The target is the UPF0235 protein BegalDRAFT_0095 from Gammaproteobacteria, or possibly one domain of it: MTFYRWDGADLILSVHVQPRASQTNIVGVHQDRLKIRTTATPVDGQANAELIKLLAKTFGVAKSHITLLQGDTSREKRFKIQSPRQLPPFIEKNE

The starting binder is an antibody Fv, numbered sequentially along each chain: VH: EVQLVESGGGLVQPGGSLRLSCAASGFTLSNYMIHWVRQAPGKGLEWVARILHRYNVINYADSVKGRFTISADTSKNTAYLQMNSLRAEDTAVYYCARGLDRTTLSVMGYWGQGTLVTVSS VL: DIQMTQSPSSLSASVGDRVTITCRASQDIRRRLAWYQQKPGKAPKLLIYSASRLQSGVPSRFSGSGSGTDFTLTISSLQPEDFATYYCQQGYSNPLTFGQGTKVEIK

Modelled complex:
Amino acid sequence: MTFYRWDGADLILSVHVQPRASQTNIVGVHQDRLKIRTTATPVDGQANAELIKLLAKTFGVAKSHITLLQGDTSREKRFKIQSPRQLPPFIEKNE
Amino acid sequence: EVQLVESGGGLVQPGGSLRLSCAASGFTLSNYMIHWVRQAPGKGLEWVARILHRYNVINYADSVKGRFTISADTSKNTAYLQMNSLRAEDTAVYYCARGLDRTTLSVMGYWGQGTLVTVSS
Amino acid sequence: DIQMTQSPSSLSASVGDRVTITCRASQDIRRRLAWYQQKPGKAPKLLIYSASRLQSGVPSRFSGSGSGTDFTLTISSLQPEDFATYYCQQGYSNPLTFGQGTKVEIK
């Protein structure tokens, strides 16, 4: 699976953002990226905040444990999720 | 009870096509990783493809990329392997298998009985 | 691709013997290794996952160990029903790959 990798206990996640959706949610894997819909635009600071909120809930961590590594104003973003406490069904356990 | 039943194998000429089915019962197929694994006569196991349908997670072995397509039909709780441009080296028993659980995706916990595909002139 | 090499390719042993099969990965796969048993004409059956975890319903005479690149399947006291071919499989990265198999024959 190319859309994520483990860096020690941390998860590195490659995302493609679909803006102006009716809801903010995870869609699925498309072209080696996790496609996430958001109600905001991809270049808006609100979009990054909404994505961080969704990822924090999904991976069971505080928002401060999520770092936007790349793509601040881009639809193609990379996040670091520090020591996730839960995993969605499409991420394999870090063993 | 988890069960997987393969069907659709048979004799086909090189360049031909077949579609294999993997009918699942005892679980919702789209929530689990489904693998196809093949075994040529007298040979070892070779992983072919996998699908986690709910999230569109699909991967192929290089030997089948571009020729084989894995898919699923949730209304029939069935996965499929469409095999095109078949070659003699595709001759094998084809097994479908389910991931061990919903988060252990790369361990094949449950297997069907297999279906034989023979590619011969 | 990660190559999985099993040793030996075949062996003969008597009922009651301790049998050891090794599996070497071409790169570090952590503990992402499974062992399968396959009897003639049958589908493979999962024995061990995560290198050392015994699957439900598998007899306790089977055990697994190792991490990184070197892994071992052990049968502490071989039984007549253990005559089969054994495969290791890495689940660390795509493509998923199997060892070539080890055939265990009863003397």

The site combines a strand around target V29 with the target's C-terminal loop, which runs from hydrophobic P89 and F90 to charged E92, K93 and E95. Heavy-chain CDR-H2 meets the strand and the hydrophobic pair, CDR-H3 meets target F90 and E92, and the light chain faces the charged end. All structures and outcomes here are computational predictions, untested by experiment. Each candidate is built on the best design so far, the baseline, and compared with it.

The first candidate, heavy-chain V57F, scores far below the baseline. The CDR-H2 valine rests against target M1 and V29, whereas with phenylalanine the complex cannot be modelled reliably. The ring may be too bulky for a space that suits a small branched side chain.

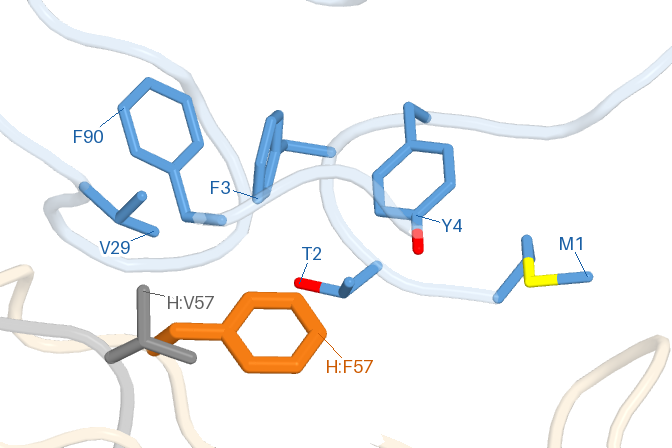
Heavy-chain V57F, with the old side chain in gray, the new one in orange, and target residues including M1, V29 and F90 in blue. In every panel, a dashed line is a polar contact in that particular model; the text counts only contacts that most of the models share.

Light-chain G91A, in CDR-L3, is inferior by the score. Glycine and alanine both only graze target E92, so the contacts do not explain the loss. The loop may need glycine's flexibility or small size.

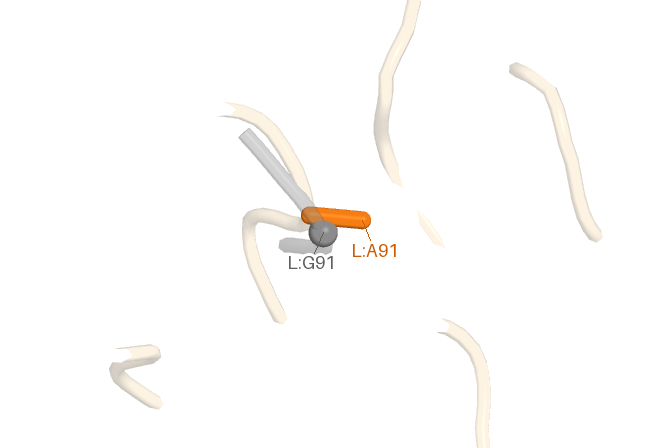
Light-chain G91A, with no target residue near enough to draw.

Heavy-chain R54A scores about level with the baseline and is not kept. This CDR-H2 arginine has no lasting contact with the target, and alanine merely brushes target V27, which suggests that the side chain contributes little.

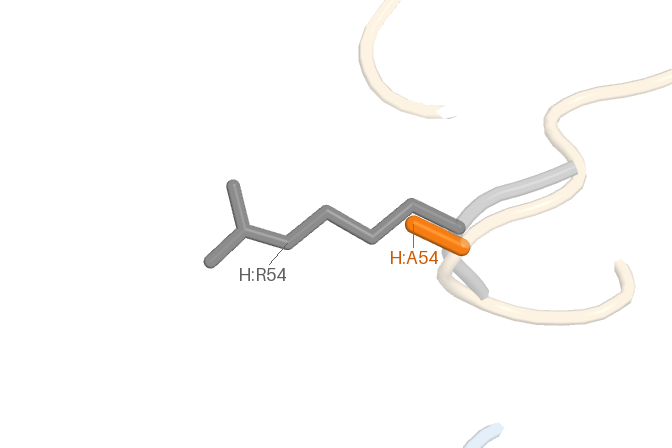
Heavy-chain R54A, with no target residue within drawing range.

Heavy-chain L105Y, in CDR-H3, is predicted to improve binding and becomes the baseline. Leucine lies against target F90, and its backbone hydrogen-bonds to target E92. Tyrosine keeps both interactions, extends the packing to target I91 and E92, and adds hydrogen bonds to target Y4 and the backbone of target F90 and E92. A broad ring with a polar tip seems well suited to this mix of hydrophobic surface and exposed polar groups. Its neighbors also engage target K93: heavy-chain T103 through packing and a backbone-to-backbone hydrogen bond, and heavy-chain T104 through a hydrogen bond.

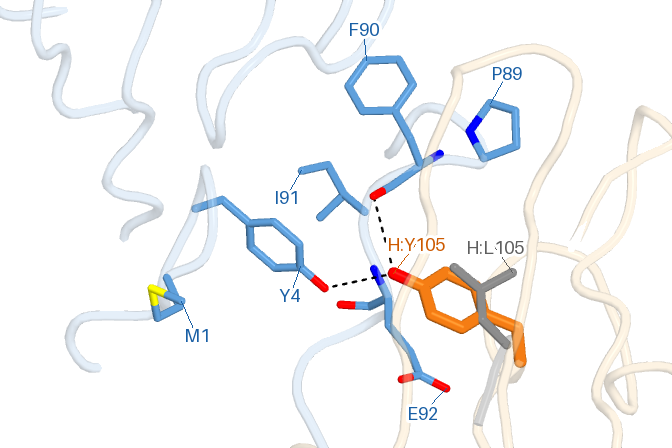
Heavy-chain L105Y among target M1, Y4 and P89 through E92.

Heavy-chain L52K scores far below this baseline. The CDR-H2 leucine sits against target F90. Lysine trades that contact for a hydrogen bond to the backbone of target P89, and the bond between heavy-chain T104 and target K93 disappears. The new bond probably cannot repay the cost of losing nonpolar contact and placing a charge beside a hydrophobic patch.

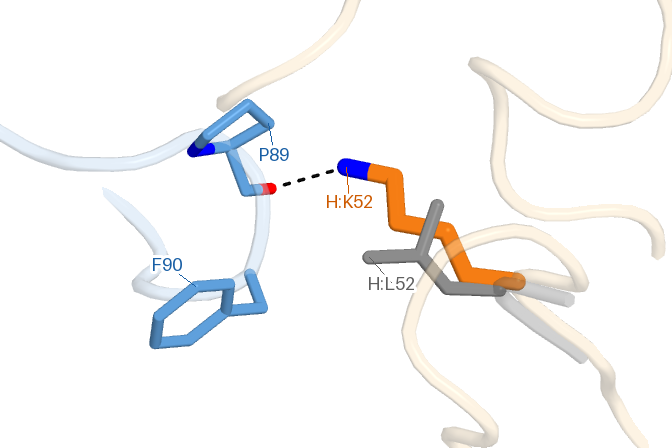
Heavy-chain L52K beside target P89 and F90.

Heavy-chain Y105R is predicted to impair binding severely. Where tyrosine engages target Y4 and F90 through E92, arginine yields no dependable model of the complex. Although it can donate hydrogen bonds, its flexible, charged side chain is presumably a poor substitute for an aromatic ring.

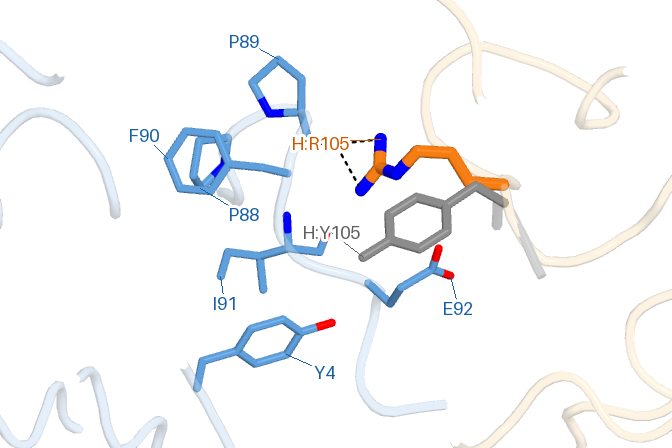
Heavy-chain Y105R with target Y4 and P88 through E92.

Heavy-chain Y105I is also far inferior by the score, and the binder's placement becomes uncertain. Isoleucine is hydrophobic but lacks the ring and hydroxyl that tyrosine brings to target F90 and Y4. Together with leucine and arginine, it suggests that neither hydrophobicity nor hydrogen bonding alone matches tyrosine's combination of shape and polarity.

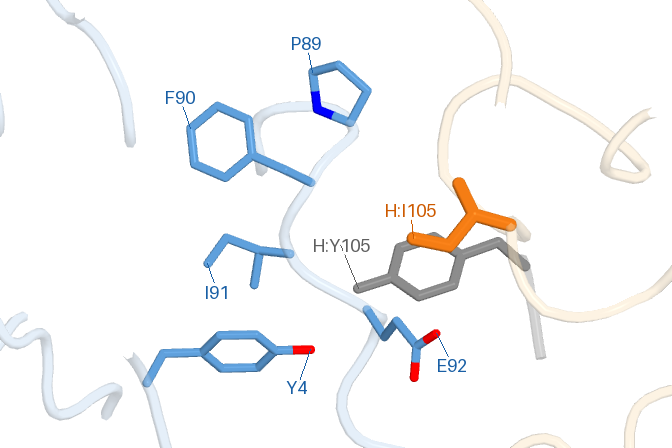
Heavy-chain Y105I with target Y4 and P89 through E92.

Heavy-chain R102M, in CDR-H3, leaves the score essentially unchanged, so the baseline stands. Both side chains lean on target P89. Arginine therefore appears to serve mainly through its hydrocarbon stem, with its charge dispensable.

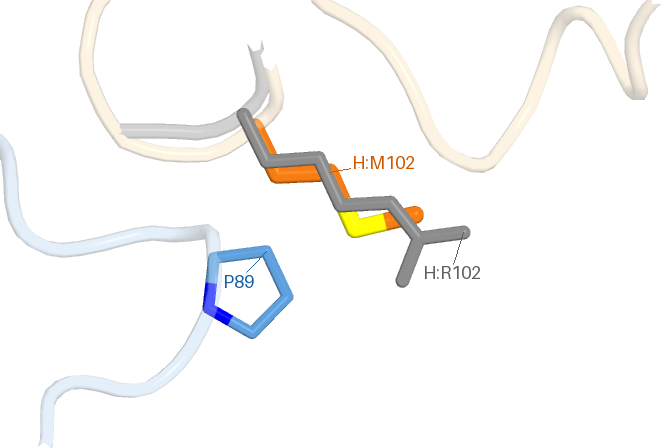
Heavy-chain R102M next to target P89.

Light-chain R30N scores below the baseline. The CDR-L1 arginine lies along target E95, while asparagine hydrogen-bonds to that residue's backbone. The salt bridge from light-chain R53 to target E95 is lost as well. Removing a positive charge near this acidic end plausibly costs more than the new bond returns.

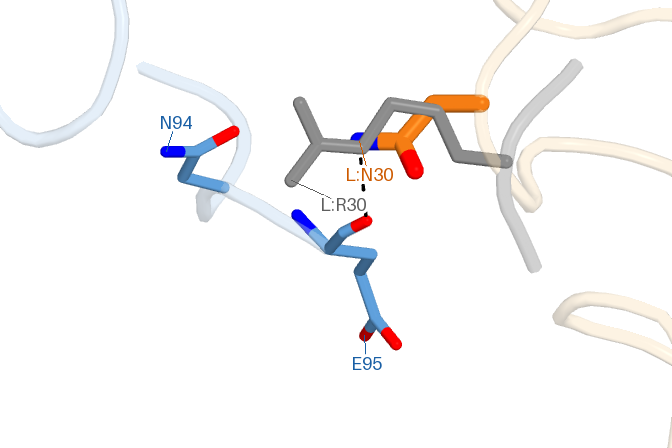
Light-chain R30N near target N94 and E95.

Heavy-chain T103D scores far below the baseline. Threonine contacts target K93 and pairs with its backbone, but the aspartate candidate has no trustworthy bound arrangement. A nearby lysine might seem to invite an acid, yet target L87 and I91 are also close, and a carboxylate may be poorly tolerated beside them.

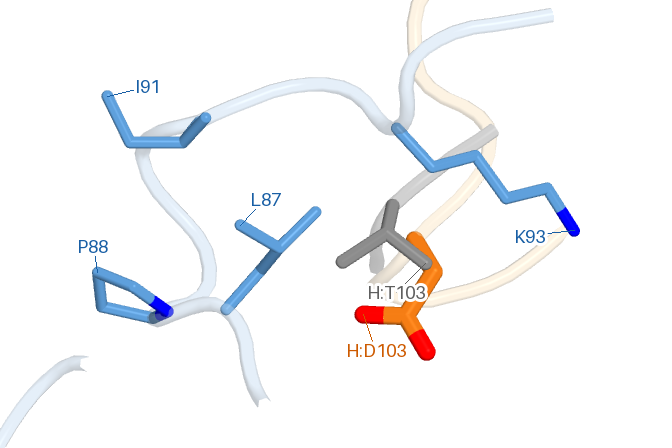
Heavy-chain T103D laid onto the baseline's pose, with target L87, P88, I91 and K93.

Heavy-chain R102P is far superior by the score and becomes the baseline. Proline touches target P89, as arginine does. Next door, heavy-chain T103 gains contact with target L87, while heavy-chain T104 loses its hydrogen bond to target K93. Since methionine removes the same charge without benefit, the likelier cause is proline's restricted backbone, which may hold CDR-H3 in a shape that fits the target.

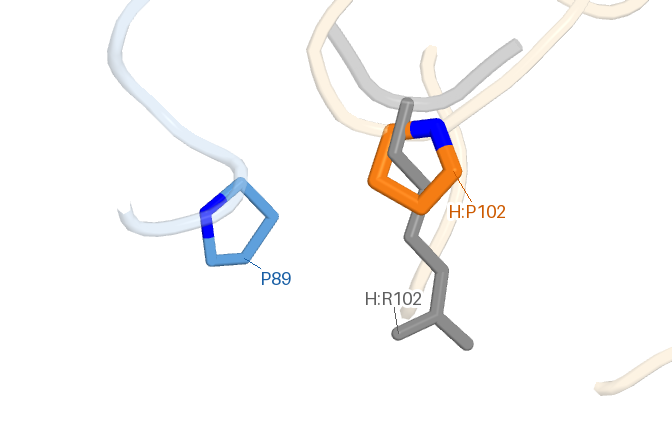
Heavy-chain R102P next to target P89.

Heavy-chain Y55K is predicted to impair binding sharply. In the baseline, this CDR-H2 tyrosine nestles against target I26, P89 and F90 and pairs its backbone with that of target V29. With lysine, no reliable complex emerges. A slender, charged side chain probably cannot cover this hydrophobic surface as the ring does.

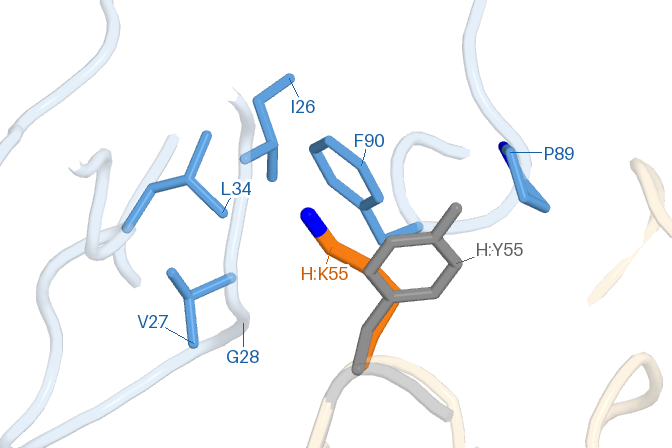
Heavy-chain Y55K laid onto the baseline's pose, with target I26 through G28, L34, P89 and F90.

Heavy-chain D101A scores above the baseline and is carried forward. Neither residue makes persistent contact with the target, so the contacts leave the gain unexplained. An indirect effect on the shape or charge of CDR-H3 is possible.

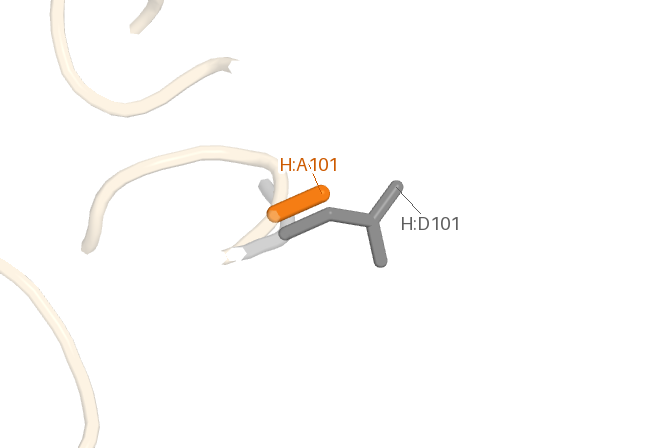
Heavy-chain D101A, with no target residue close enough to show.

Heavy-chain Y55T is far inferior by the score. The tyrosine now covers target G28, P89 and F90, still with its backbone bond to target V29, whereas threonine leaves the binding geometry unresolved. Because this neutral replacement fares badly too, loss of the large ring is a better shared explanation than lysine's charge.

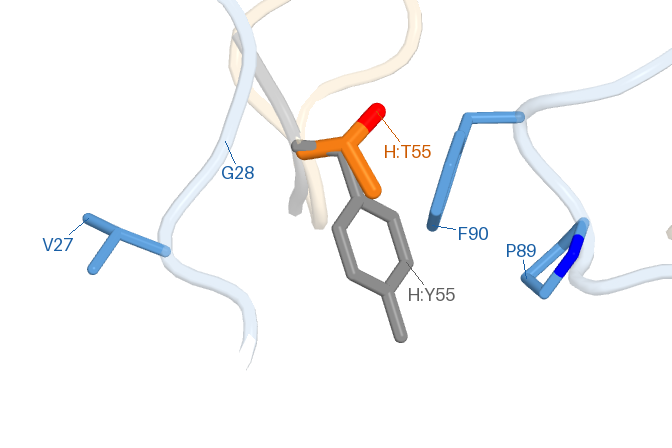
Heavy-chain Y55T laid onto the baseline's pose, with target V27, G28, P89 and F90.

Heavy-chain P102F scores below the baseline, and proline stays. Phenylalanine still meets target P89, as every residue tried here does. That contact does not distinguish them, which supports the inference that proline acts through loop shape.

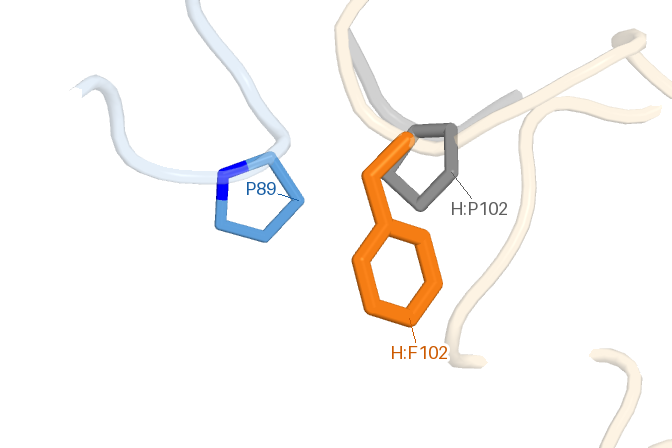
Heavy-chain P102F next to target P89.

The best design overall carries the heavy-chain mutations D101A/R102P/L105Y, scores far above the start, and has a confidently predicted interface: VH: EVQLVESGGGLVQPGGSLRLSCAASGFTLSNYMIHWVRQAPGKGLEWVARILHRYNVINYADSVKGRFTISADTSKNTAYLQMNSLRAEDTAVYYCARGLAPTTYSVMGYWGQGTLVTVSS VL: DIQMTQSPSSLSASVGDRVTITCRASQDIRRRLAWYQQKPGKAPKLLIYSASRLQSGVPSRFSGSGSGTDFTLTISSLQPEDFATYYCQQGYSNPLTFGQGTKVEIK

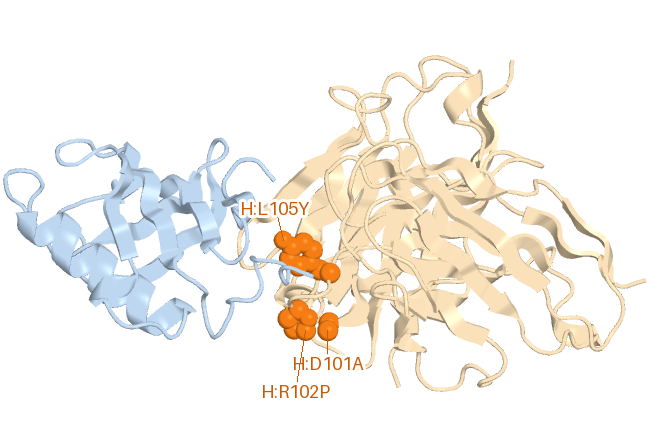
The final complex, with the target in pale blue, the binder in pale orange, and the side chains of heavy-chain D101A/R102P/L105Y as orange spheres.

The predictions favor a binder that surrounds target P89 and F90 with aromatic and nonpolar side chains. Heavy-chain Y55 spans the strand and the loop, heavy-chain L52 supplies hydrophobic contact, and heavy-chain Y105 combines ring packing with hydrogen bonds. In CDR-H3 they also favor small, neutral heavy-chain A101, rigid heavy-chain P102, and uncharged heavy-chain T103 against target L87 and K93.

At the acidic end of the site, the favored design offers positive and polar partners. Light-chain R32 and heavy-chain S106 engage target E92, while light-chain R30, S50 and R53 engage target E95, although among these only light-chain R30 is tested by mutation. The changes to avoid, by these predictions, are introducing charge at heavy-chain positions 52, 55, 103 or 105, removing either interface tyrosine ring, enlarging heavy-chain V57 or light-chain G91, and giving up the arginine at light-chain position 30.